# Reading a minibinder interface on a DUF1364 protein

A tryptophan sits on one of the target's helices, where both helices of the starting binder and the loop between them come to meet it. To one side lies a loop of nonpolar residues, and to the other a helical surface rich in aromatic rings. The target is a DUF1364 domain-containing protein from Alphaproteobacteria, and its partner is a 71-residue minibinder.

Target sequence: MGIVSQKLRNSACGQDCSFSIPGVCNHNPETVVLCHAPSEVKGIGNKSHDYHAAFGCSACHEALDQHRLPEKWHEYFYWLRGLQRTWTIWVEHGLVIIPVDPATAKRRRKKKAKMPSRPIPSRPFPKRAKERA

Starting binder: PSEEFLEYVRANIRFMFSNIRLIGMAPPGLSGEELERKYRAYLAWSRRSQAAFERAEREHLEEMRRARANQ

Folding the sequences together gives this model.
Amino acid sequence: MGIVSQKLRNSACGQDCSFSIPGVCNHNPETVVLCHAPSEVKGIGNKSHDYHAAFGCSACHEALDQHRLPEKWHEYFYWLRGLQRTWTIWVEHGLVIIPVDPATAKRRRKKKAKMPSRPIPSRPFPKRAKERA
Amino acid sequence: PSEEFLEYVRANIRFMFSNIRLIGMAPPGLSGEELERKYRAYLAWSRRSQAAFERAEREHLEEMRRARANQ
Repeated sequence: MGIVSQKLRNSACGQDCSFSIPGVCNHNPETVVLCHAPSEVKGIGNKSHDYHAAFGCSACHEALDQHRLPEKWHEYFYWLRGLQRTWTIWVEHGLVIIPVDPATAKRRRKKKAKMPSRPIPSRPFPKRAKERA
Repeated sequence: PSEEFLEYVRANIRFMFSNIRLIGMAPPGLSGEELERKYRAYLAWSRRSQAAFERAEREHLEEMRRARANQ
């Protein structure tokens, strides 16, 4: 059983779609809901918590859920985009925190011997969250 | 895109899933200064990471367009 947060679900109201899939997104905030990541994205056996989710418009949500994108890697890419964008908003609004240190994050180096062209998460965040609405 | 790229994306997703918490579920003992530092560091990382992924998407779509034109 996953953790339920009505605050997170309510936070989706009026937000822009975090997936913004080219050619799919309807760009209509009125259709945006909190979309939970599927097991192939979060890992089989992981609980489905409300913070493992992203703000998605109805069109992007359906395309991801129904596997309608042209290539499988698109699903992983757009889920990562959606999750990062949504989590950034939640951090800015004081709804979530990532309490691990950069030292913990560097254990990911085992998978990137030298260097990818992409950053690896390695930093904590400093801003205390406050809701303003 | 290579299998190495896909695994990199999956590793980032797993890292994020393992580390995010609701604010009321954070471990006690974090000072306001520590929370502020963690907040700023995450936001800086997230914006850089998002920009890098947007660039990667554009480069991939261009690669596919070129491959189609060469057939």

Every structure and binding outcome here comes from computer prediction, and none has been measured. Each variant is built on the current lead, meaning the best design so far, and compared with it. Mutations are always in the binder.

## Along the two helices

Q: Up, down, or flat: how does Trp45Leu affect binding?

A: Down, in the prediction. The binder's Trp45, in helix 2, only grazes target Gln84, yet with leucine there the binder cannot be placed reliably. So faint a contact does not explain the loss. The starting design remains the current lead.

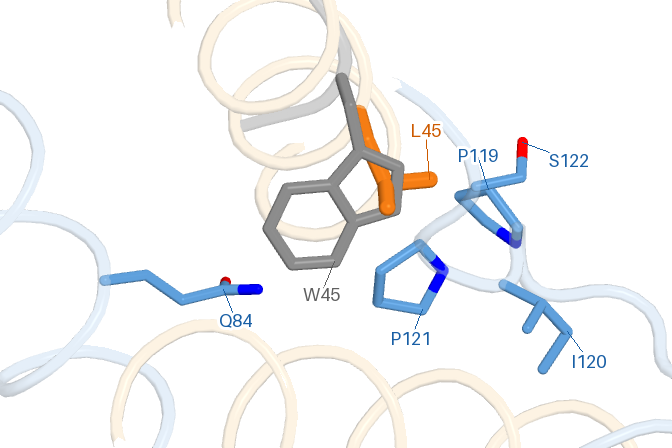
Trp45Leu laid onto the earlier pose near target Gln84 and Pro119, with the old side chain gray, the new one orange and target residues blue. These views use one predicted model apiece and draw its polar contacts as dashes; some don't hold up in repeat predictions, and the text doesn't count them.

Q: Suppose Ser18Arg, Ile23Pro and Glu57Phe are introduced together. What happens to binding?

A: It is predicted to improve, and all three carry forward. In helix 2, Glu57 touches target Phe77, hydrogen-bonds to Tyr78 and forms a salt bridge with Arg81. Phenylalanine gives up the polar links to lie against target Trp73, His74, Phe77 and Tyr78, a plausible home for a ring. In the binder's loop, Pro23 has no amide hydrogen and loses a backbone bond to target Leu95, though it still touches that residue. Binder position 18 makes no lasting contact either way. The pose shifts, and this variant alone cannot divide the credit.

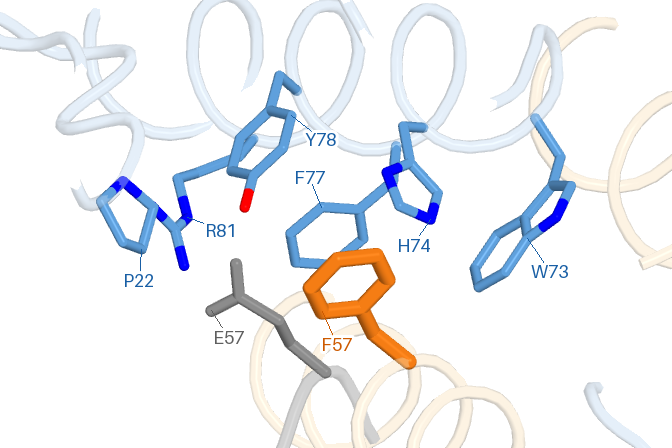
Glu57Phe among target Trp73, His74, Phe77, Tyr78 and Arg81.

Q: Does the Asn19Asp variant bind more tightly than the current lead?

A: No, predicted binding is weaker, so Asn19 stays. At the end of helix 1, both side chains touch target Val100, and aspartate adds a salt bridge to target Arg108 as the pose shifts. Drawing a charge out of water toward a nonpolar surface may cost more than the bridge repays.

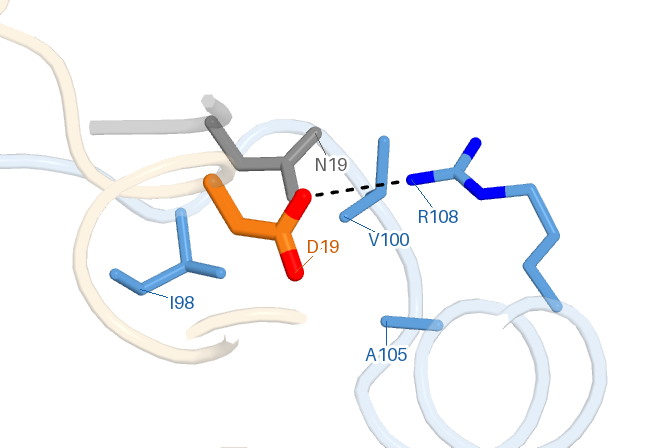
Asn19Asp near target Ile98, Val100, Ala105 and Arg108.

## Around the target's nonpolar loop

Q: Up, down, or flat: what do Ile20Trp, Arg21Trp and Pro23Thr do to binding?

A: Far down, by prediction, and the set is dropped. In the current lead, Ile20 rests on target Tyr51 and Val96, Arg21 pairs its backbone with target Ile97, and Pro23 touches target Leu95 and Val96. The variant has no dependable pose. Two bulky tryptophans may crowd this close-fitting loop, though no single mutation can be blamed.

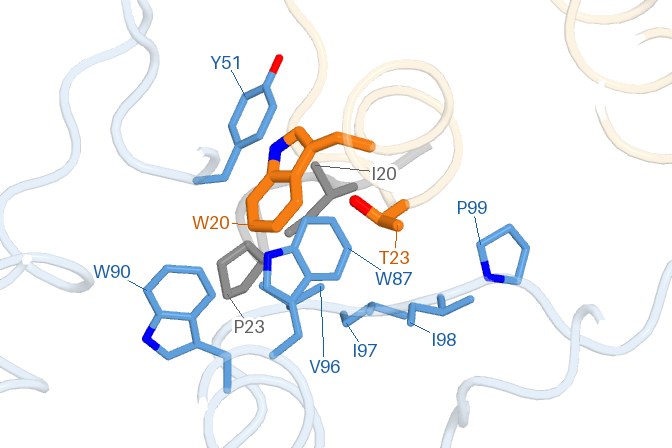
Ile20Trp and Pro23Thr with target Tyr51, Trp87, Trp90 and Val96 through Pro99.

Q: Suppose the binder receives Tyr42His. What becomes of its binding?

A: It is expected to weaken greatly, so Tyr42 stays. From helix 2, this tyrosine spans target Trp87, Thr88, Val91, Ile98 and Pro102. With histidine, no convincing complex forms in the model. The smaller, more polar ring probably cannot cover this mostly nonpolar patch between helix and loop.

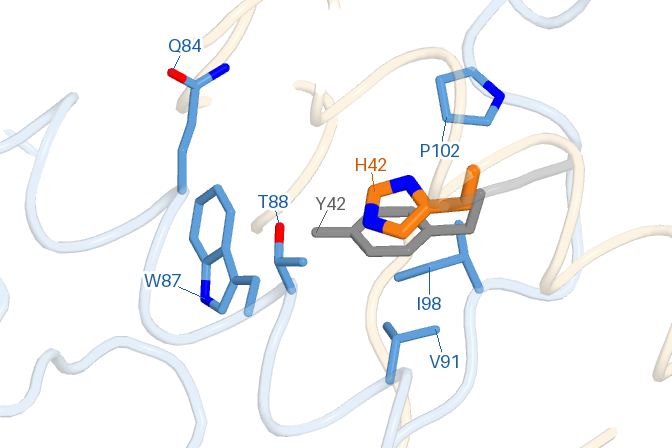
Tyr42His beside target Trp87, Thr88, Val91, Ile98 and Pro102.

Q: Does Asn19Leu give tighter binding than the current lead?

A: Yes, much tighter in the prediction, and it carries forward. Where asparagine touches target Val100, leucine lies against target Ile98 and Pro102. Farther off, binder Ser2 gains a hydrogen bond to target Trp73. Leucine and aspartate branch alike but give opposite results, which suggests that this spot rewards a nonpolar side chain.

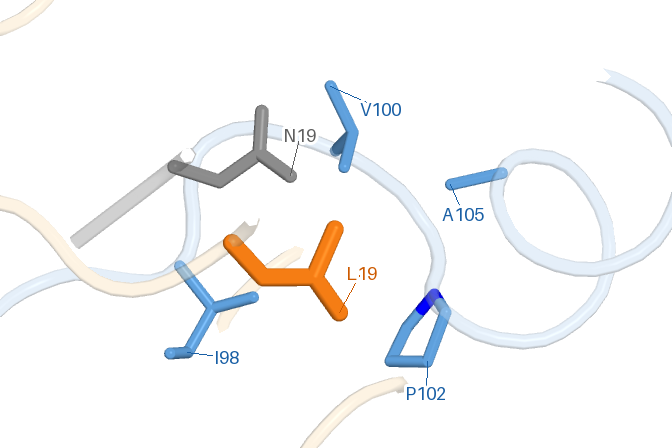
Asn19Leu near target Ile98, Val100, Pro102 and Ala105.

## The aromatic cluster

Q: Up, down, or flat: where does Phe57Leu take binding?

A: Sharply down, as computed, and Phe57 is retained. Its ring contacts target Trp73, His74, Phe77 and Tyr78, whereas leucine merely brushes Trp73 and Arg81. Binder Ser2 and Phe5 also lose hold of target Trp73. Being nonpolar is apparently not enough here: the cluster seems to need the reach and flat face of a ring.

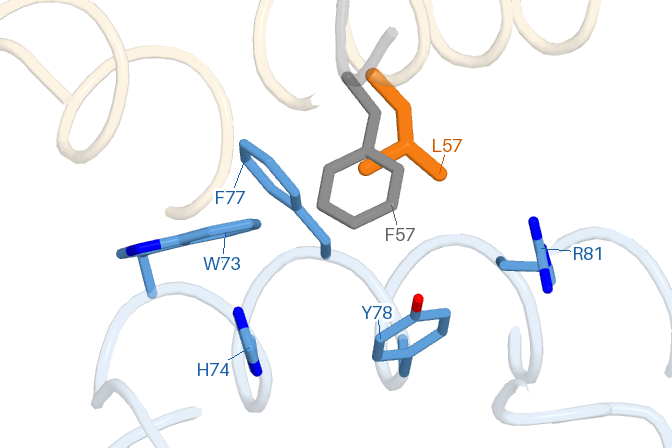
Phe57Leu facing target Trp73, His74, Phe77, Tyr78 and Arg81.

## The binder's loop and its flanks

Q: Suppose Arg21Asp is introduced. How does binding respond?

A: It is predicted to weaken severely, and the mutation is discarded. Binder Arg21 shares a backbone hydrogen bond with target Ile97 and leans on Ile97 and Pro99. With aspartate, the binder's placement becomes uncertain. A short carboxylate probably covers those nonpolar residues poorly, and it may also disfavor the backbone shape needed for pairing.

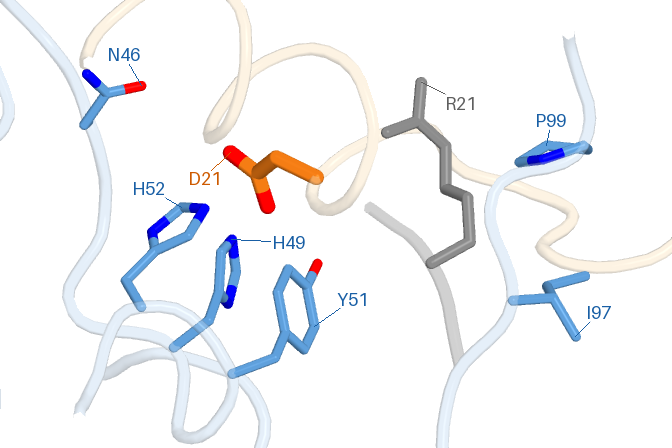
Arg21Asp laid onto the earlier pose, with target Tyr51, His52, Ile97 and Pro99.

Q: With Arg10Lys, Ile20Leu and His60Arg, does the binder hold the target more tightly?

A: No, modelled binding is far weaker, and none is kept. Lys10 preserves the contact with target Tyr76. Leu20 keeps most of isoleucine's neighbors but loses target Trp90, while position 60 exchanges contact with target Trp73 for a salt bridge to Glu71. The pose shifts, and binder Ser2 and Phe5 leave Trp73 too. Poorer packing at either tryptophan could be responsible.

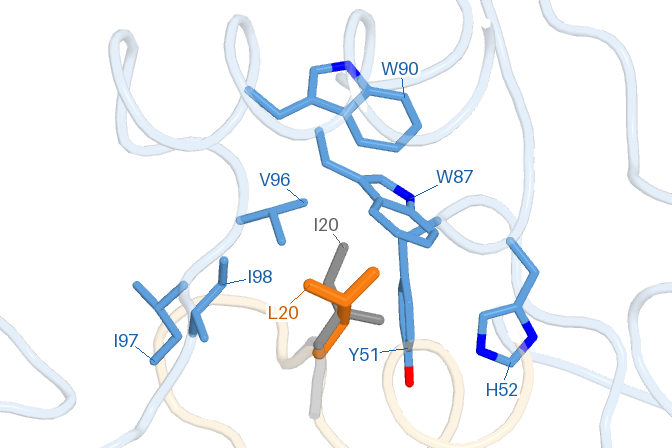
Ile20Leu amid target Tyr51, Trp87, Trp90, Val96 and Ile98.

Q: Up, down, or flat: how does binding fare with Asn12Asp, Arg21Ile and Tyr39Val?

A: Steeply down, in the model, so the current lead stands. Asp12 loses asparagine's hydrogen bond to target Lys106, despite carrying a complementary charge. Val39 still touches target Val91 but no longer reaches Glu92. Ile21 keeps arginine's contacts with target Ile97 and Pro99, so suspicion falls on the other two mutations, without proof.

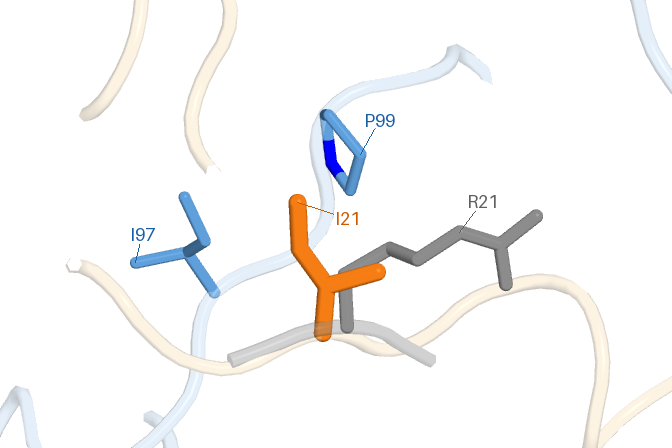
Arg21Ile alongside target Ile97 and Pro99.

Q: Suppose Phe17Tyr, Leu22Arg and Gln50His arrive together. What happens to binding?

A: It is expected to fall a long way, and all are set aside. In the current lead, Phe17 sits among target Lys42, His52, Leu83 and Trp87, Leu22 touches target Tyr51, and Gln50 hydrogen-bonds to target Thr88. The variant yields no trustworthy pose to compare. Burying a hydroxyl at 17 or a charge at 22 could be costly, as could disturbing the bond at 50.

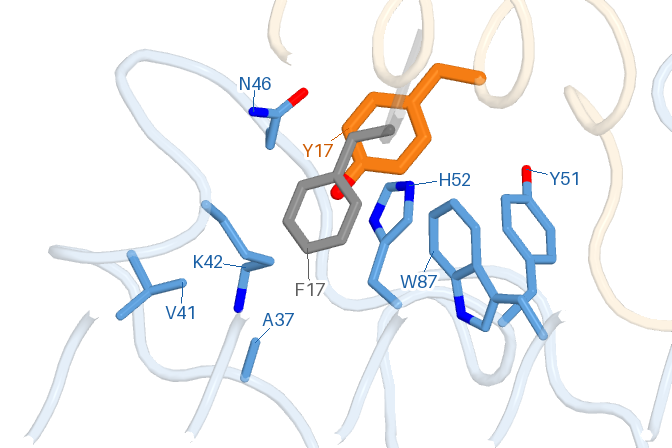
Phe17Tyr laid onto the earlier pose, among target Ala37, Val41, Lys42, His52 and Trp87.

Q: Does the Tyr39Arg variant bind more tightly than the current lead?

A: Yes, it is predicted to, and it becomes the current lead. Tyrosine at this helix 2 position rests against target Val91 and Glu92. Arginine keeps both contacts and adds hydrogen bonds to the backbone of each. Carbonyls near the end of a helix often lack partners, which may be why a long hydrogen-bond donor suits this place.

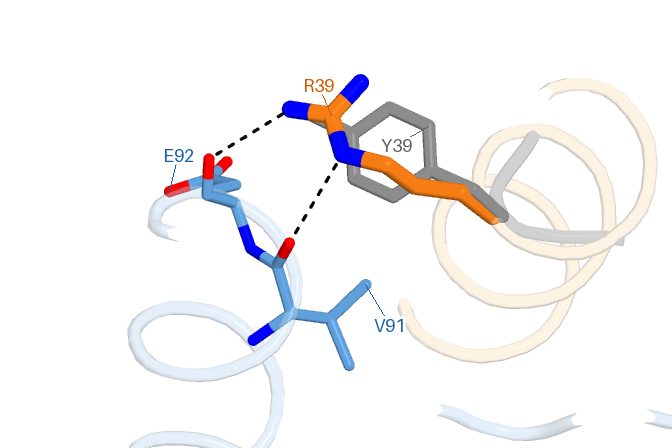
Tyr39Arg beside target Val91 and Glu92.

## Helix 1 and its neighbors

Q: Up, down, or flat: what follows from Ser2Asp, Phe17Met and Arg21Tyr?

A: Up, by prediction, and all three carry forward. Asp2 keeps serine's hydrogen bond to target Trp73, although it lies near the like charge of target Glu71. Flexible Met17 meets the same residues as phenylalanine and adds a hydrogen bond, involving backbone, with target His52. Tyr21 preserves the pairing with target Ile97 and the contact with Pro99. Binder Leu22 also gains target Ser5 and Leu8. The improvement belongs to the set as a whole.

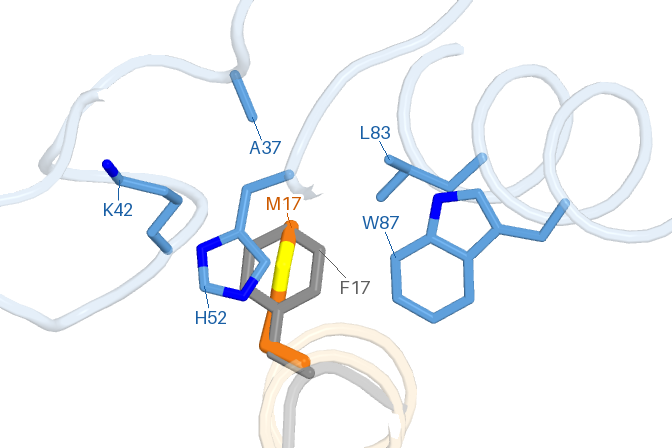
Phe17Met among target Ala37, Lys42, His52, Leu83 and Trp87.

Q: Suppose Asp2Leu is made. What does binding do?

A: It is predicted to drop steeply, so Asp2 stays. Leucine removes the possible repulsion with target Glu71, but it cannot hydrogen-bond to target Trp73 and finds no stable contact. The pose shifts, and binder Phe5, Leu6 and Val9 lose target Trp73, Lys72 and Tyr76, respectively. A small polar residue, whether serine or aspartate, may hold the start of helix 1 in place.

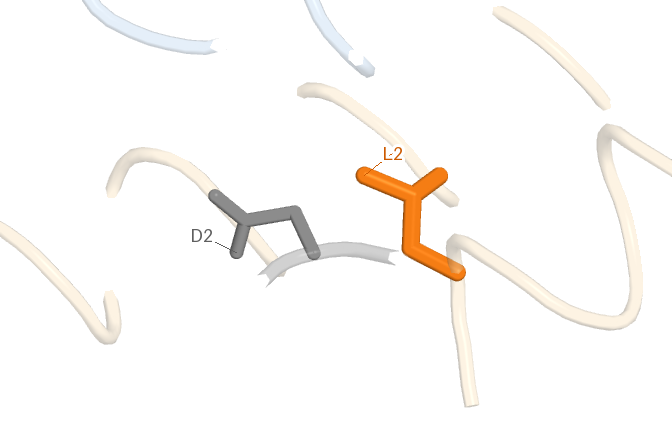
Asp2Leu with the old binder laid onto the new pose, and no target residue near enough to draw.

Q: Does a variant with Phe5Tyr, Leu22Met and Phe53Ile bind more tightly?

A: No, predicted binding is essentially unchanged, and the current lead holds. Tyr5 still touches target Trp73. Met22 keeps target Leu8 and Tyr51 while trading Ser5 for Ile3, and Ile53 keeps target Leu80 but loses Gln84. These positions seem to tolerate related side chains, although gains and losses could be cancelling.

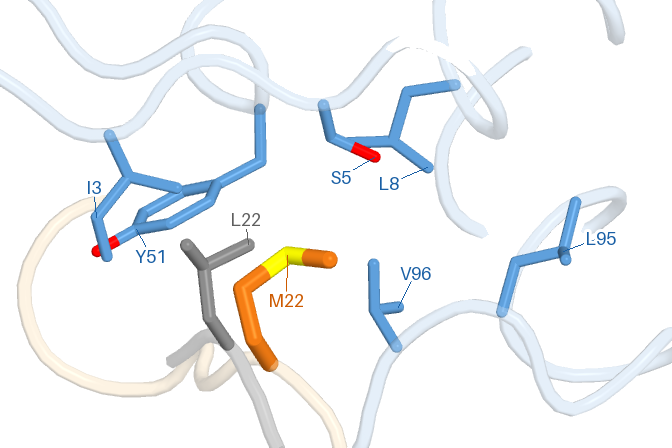
Leu22Met near target Ile3, Ser5, Leu8 and Tyr51.

Q: Up, down, or flat: how do Leu6Arg, Val9Ala and Phe57Tyr affect binding?

A: About flat, as computed, and they are not adopted. Arg6 retains target Lys72, Trp73 and Tyr76, and Ala9 retains target Tyr76 and Leu80. Tyr57 keeps the whole aromatic cluster and adds a hydrogen bond to target His74, with no net gain for the set. This fits the idea that the ring is what matters at binder position 57.

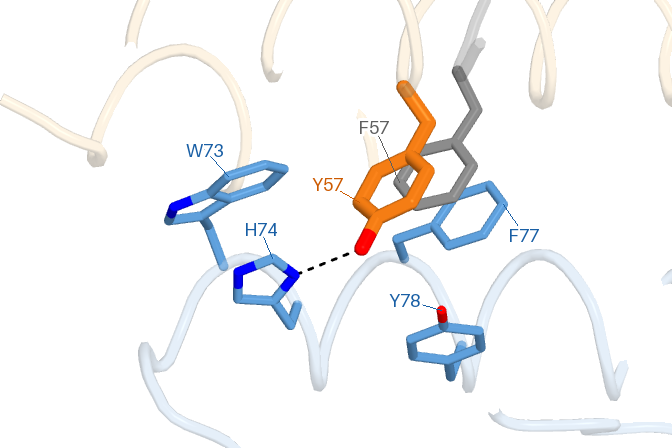
Phe57Tyr against target Trp73, His74, Phe77 and Tyr78.

Q: Suppose Ile13Phe, Tyr21Phe and Leu30Met are combined. What happens to binding?

A: It is expected to weaken, and the set is left behind. Phe13 adds target Lys42 and Trp79 to isoleucine's contacts, and Met30 stays on target Pro99. The pose shifts, however: Phe21 moves onto target Tyr51, Trp90, Val96 and Ile98, and binder Leu22 takes over the backbone pairing with target Ile97. The loop appears to slip by one residue, which may outweigh the added packing. Which mutation drives the slip is unresolved.

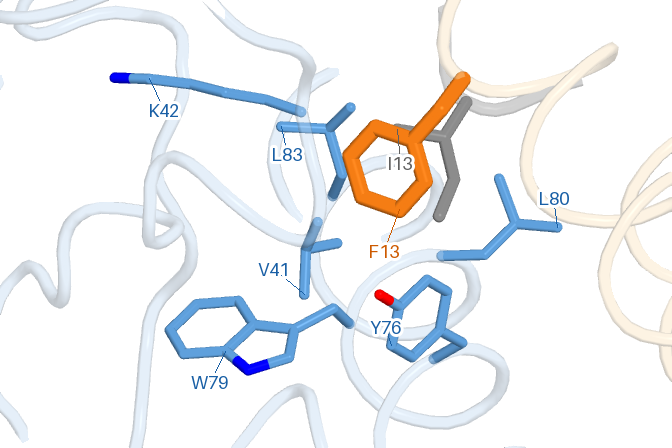
Ile13Phe among target Val41, Lys42, Trp79, Leu80 and Leu83.

## The whole interface

The best design carries Ser2Asp, Phe17Met, Ser18Arg, Asn19Leu, Arg21Tyr, Ile23Pro, Tyr39Arg and Glu57Phe. It is predicted to bind far better than the start, and its interface is modelled with confidence.

Final binder: PDEEFLEYVRANIRFMMRLIYLPGMAPPGLSGEELERKRRAYLAWSRRSQAAFERAFREHLEEMRRARANQ

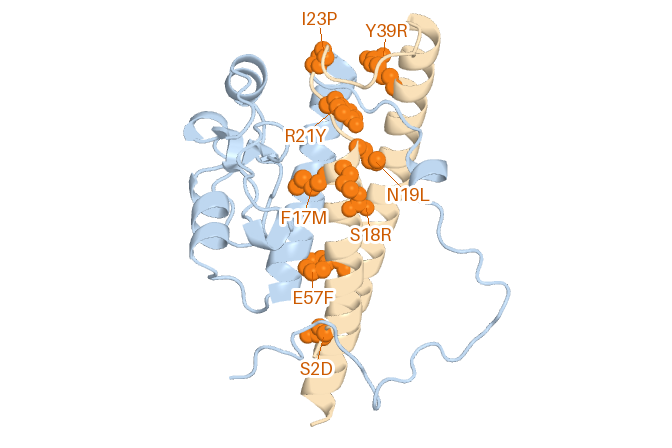
The final complex, with the target pale blue, the binder pale orange and side chains that differ from the start as orange spheres.

Around target Trp87 and the neighboring loop, the predictions favor closely fitted nonpolar packing: leucine at binder position 19, isoleucine at 20 and tyrosine at 42, with methionine or phenylalanine at 17. Binder position 21 pairs its backbone with target Ile97 and covers Pro99, a role that both arginine and tyrosine fill.

At the target's aromatic cluster, they favor a ring at binder position 57 and a small hydrogen-bonding residue at 2, both reaching target Trp73. Along helix 2, they favor arginine at 39, bonded to the backbone of target Val91 and Glu92, and tryptophan over leucine at 45, for reasons that remain unclear.

The predictions argue against aspartate at binder positions 19 and 21, leucine at 2 and 57, and histidine at 42. More tentatively, since the evidence comes from combined mutations, they disfavor crowding the binder's loop or shifting its backbone pairing along the target.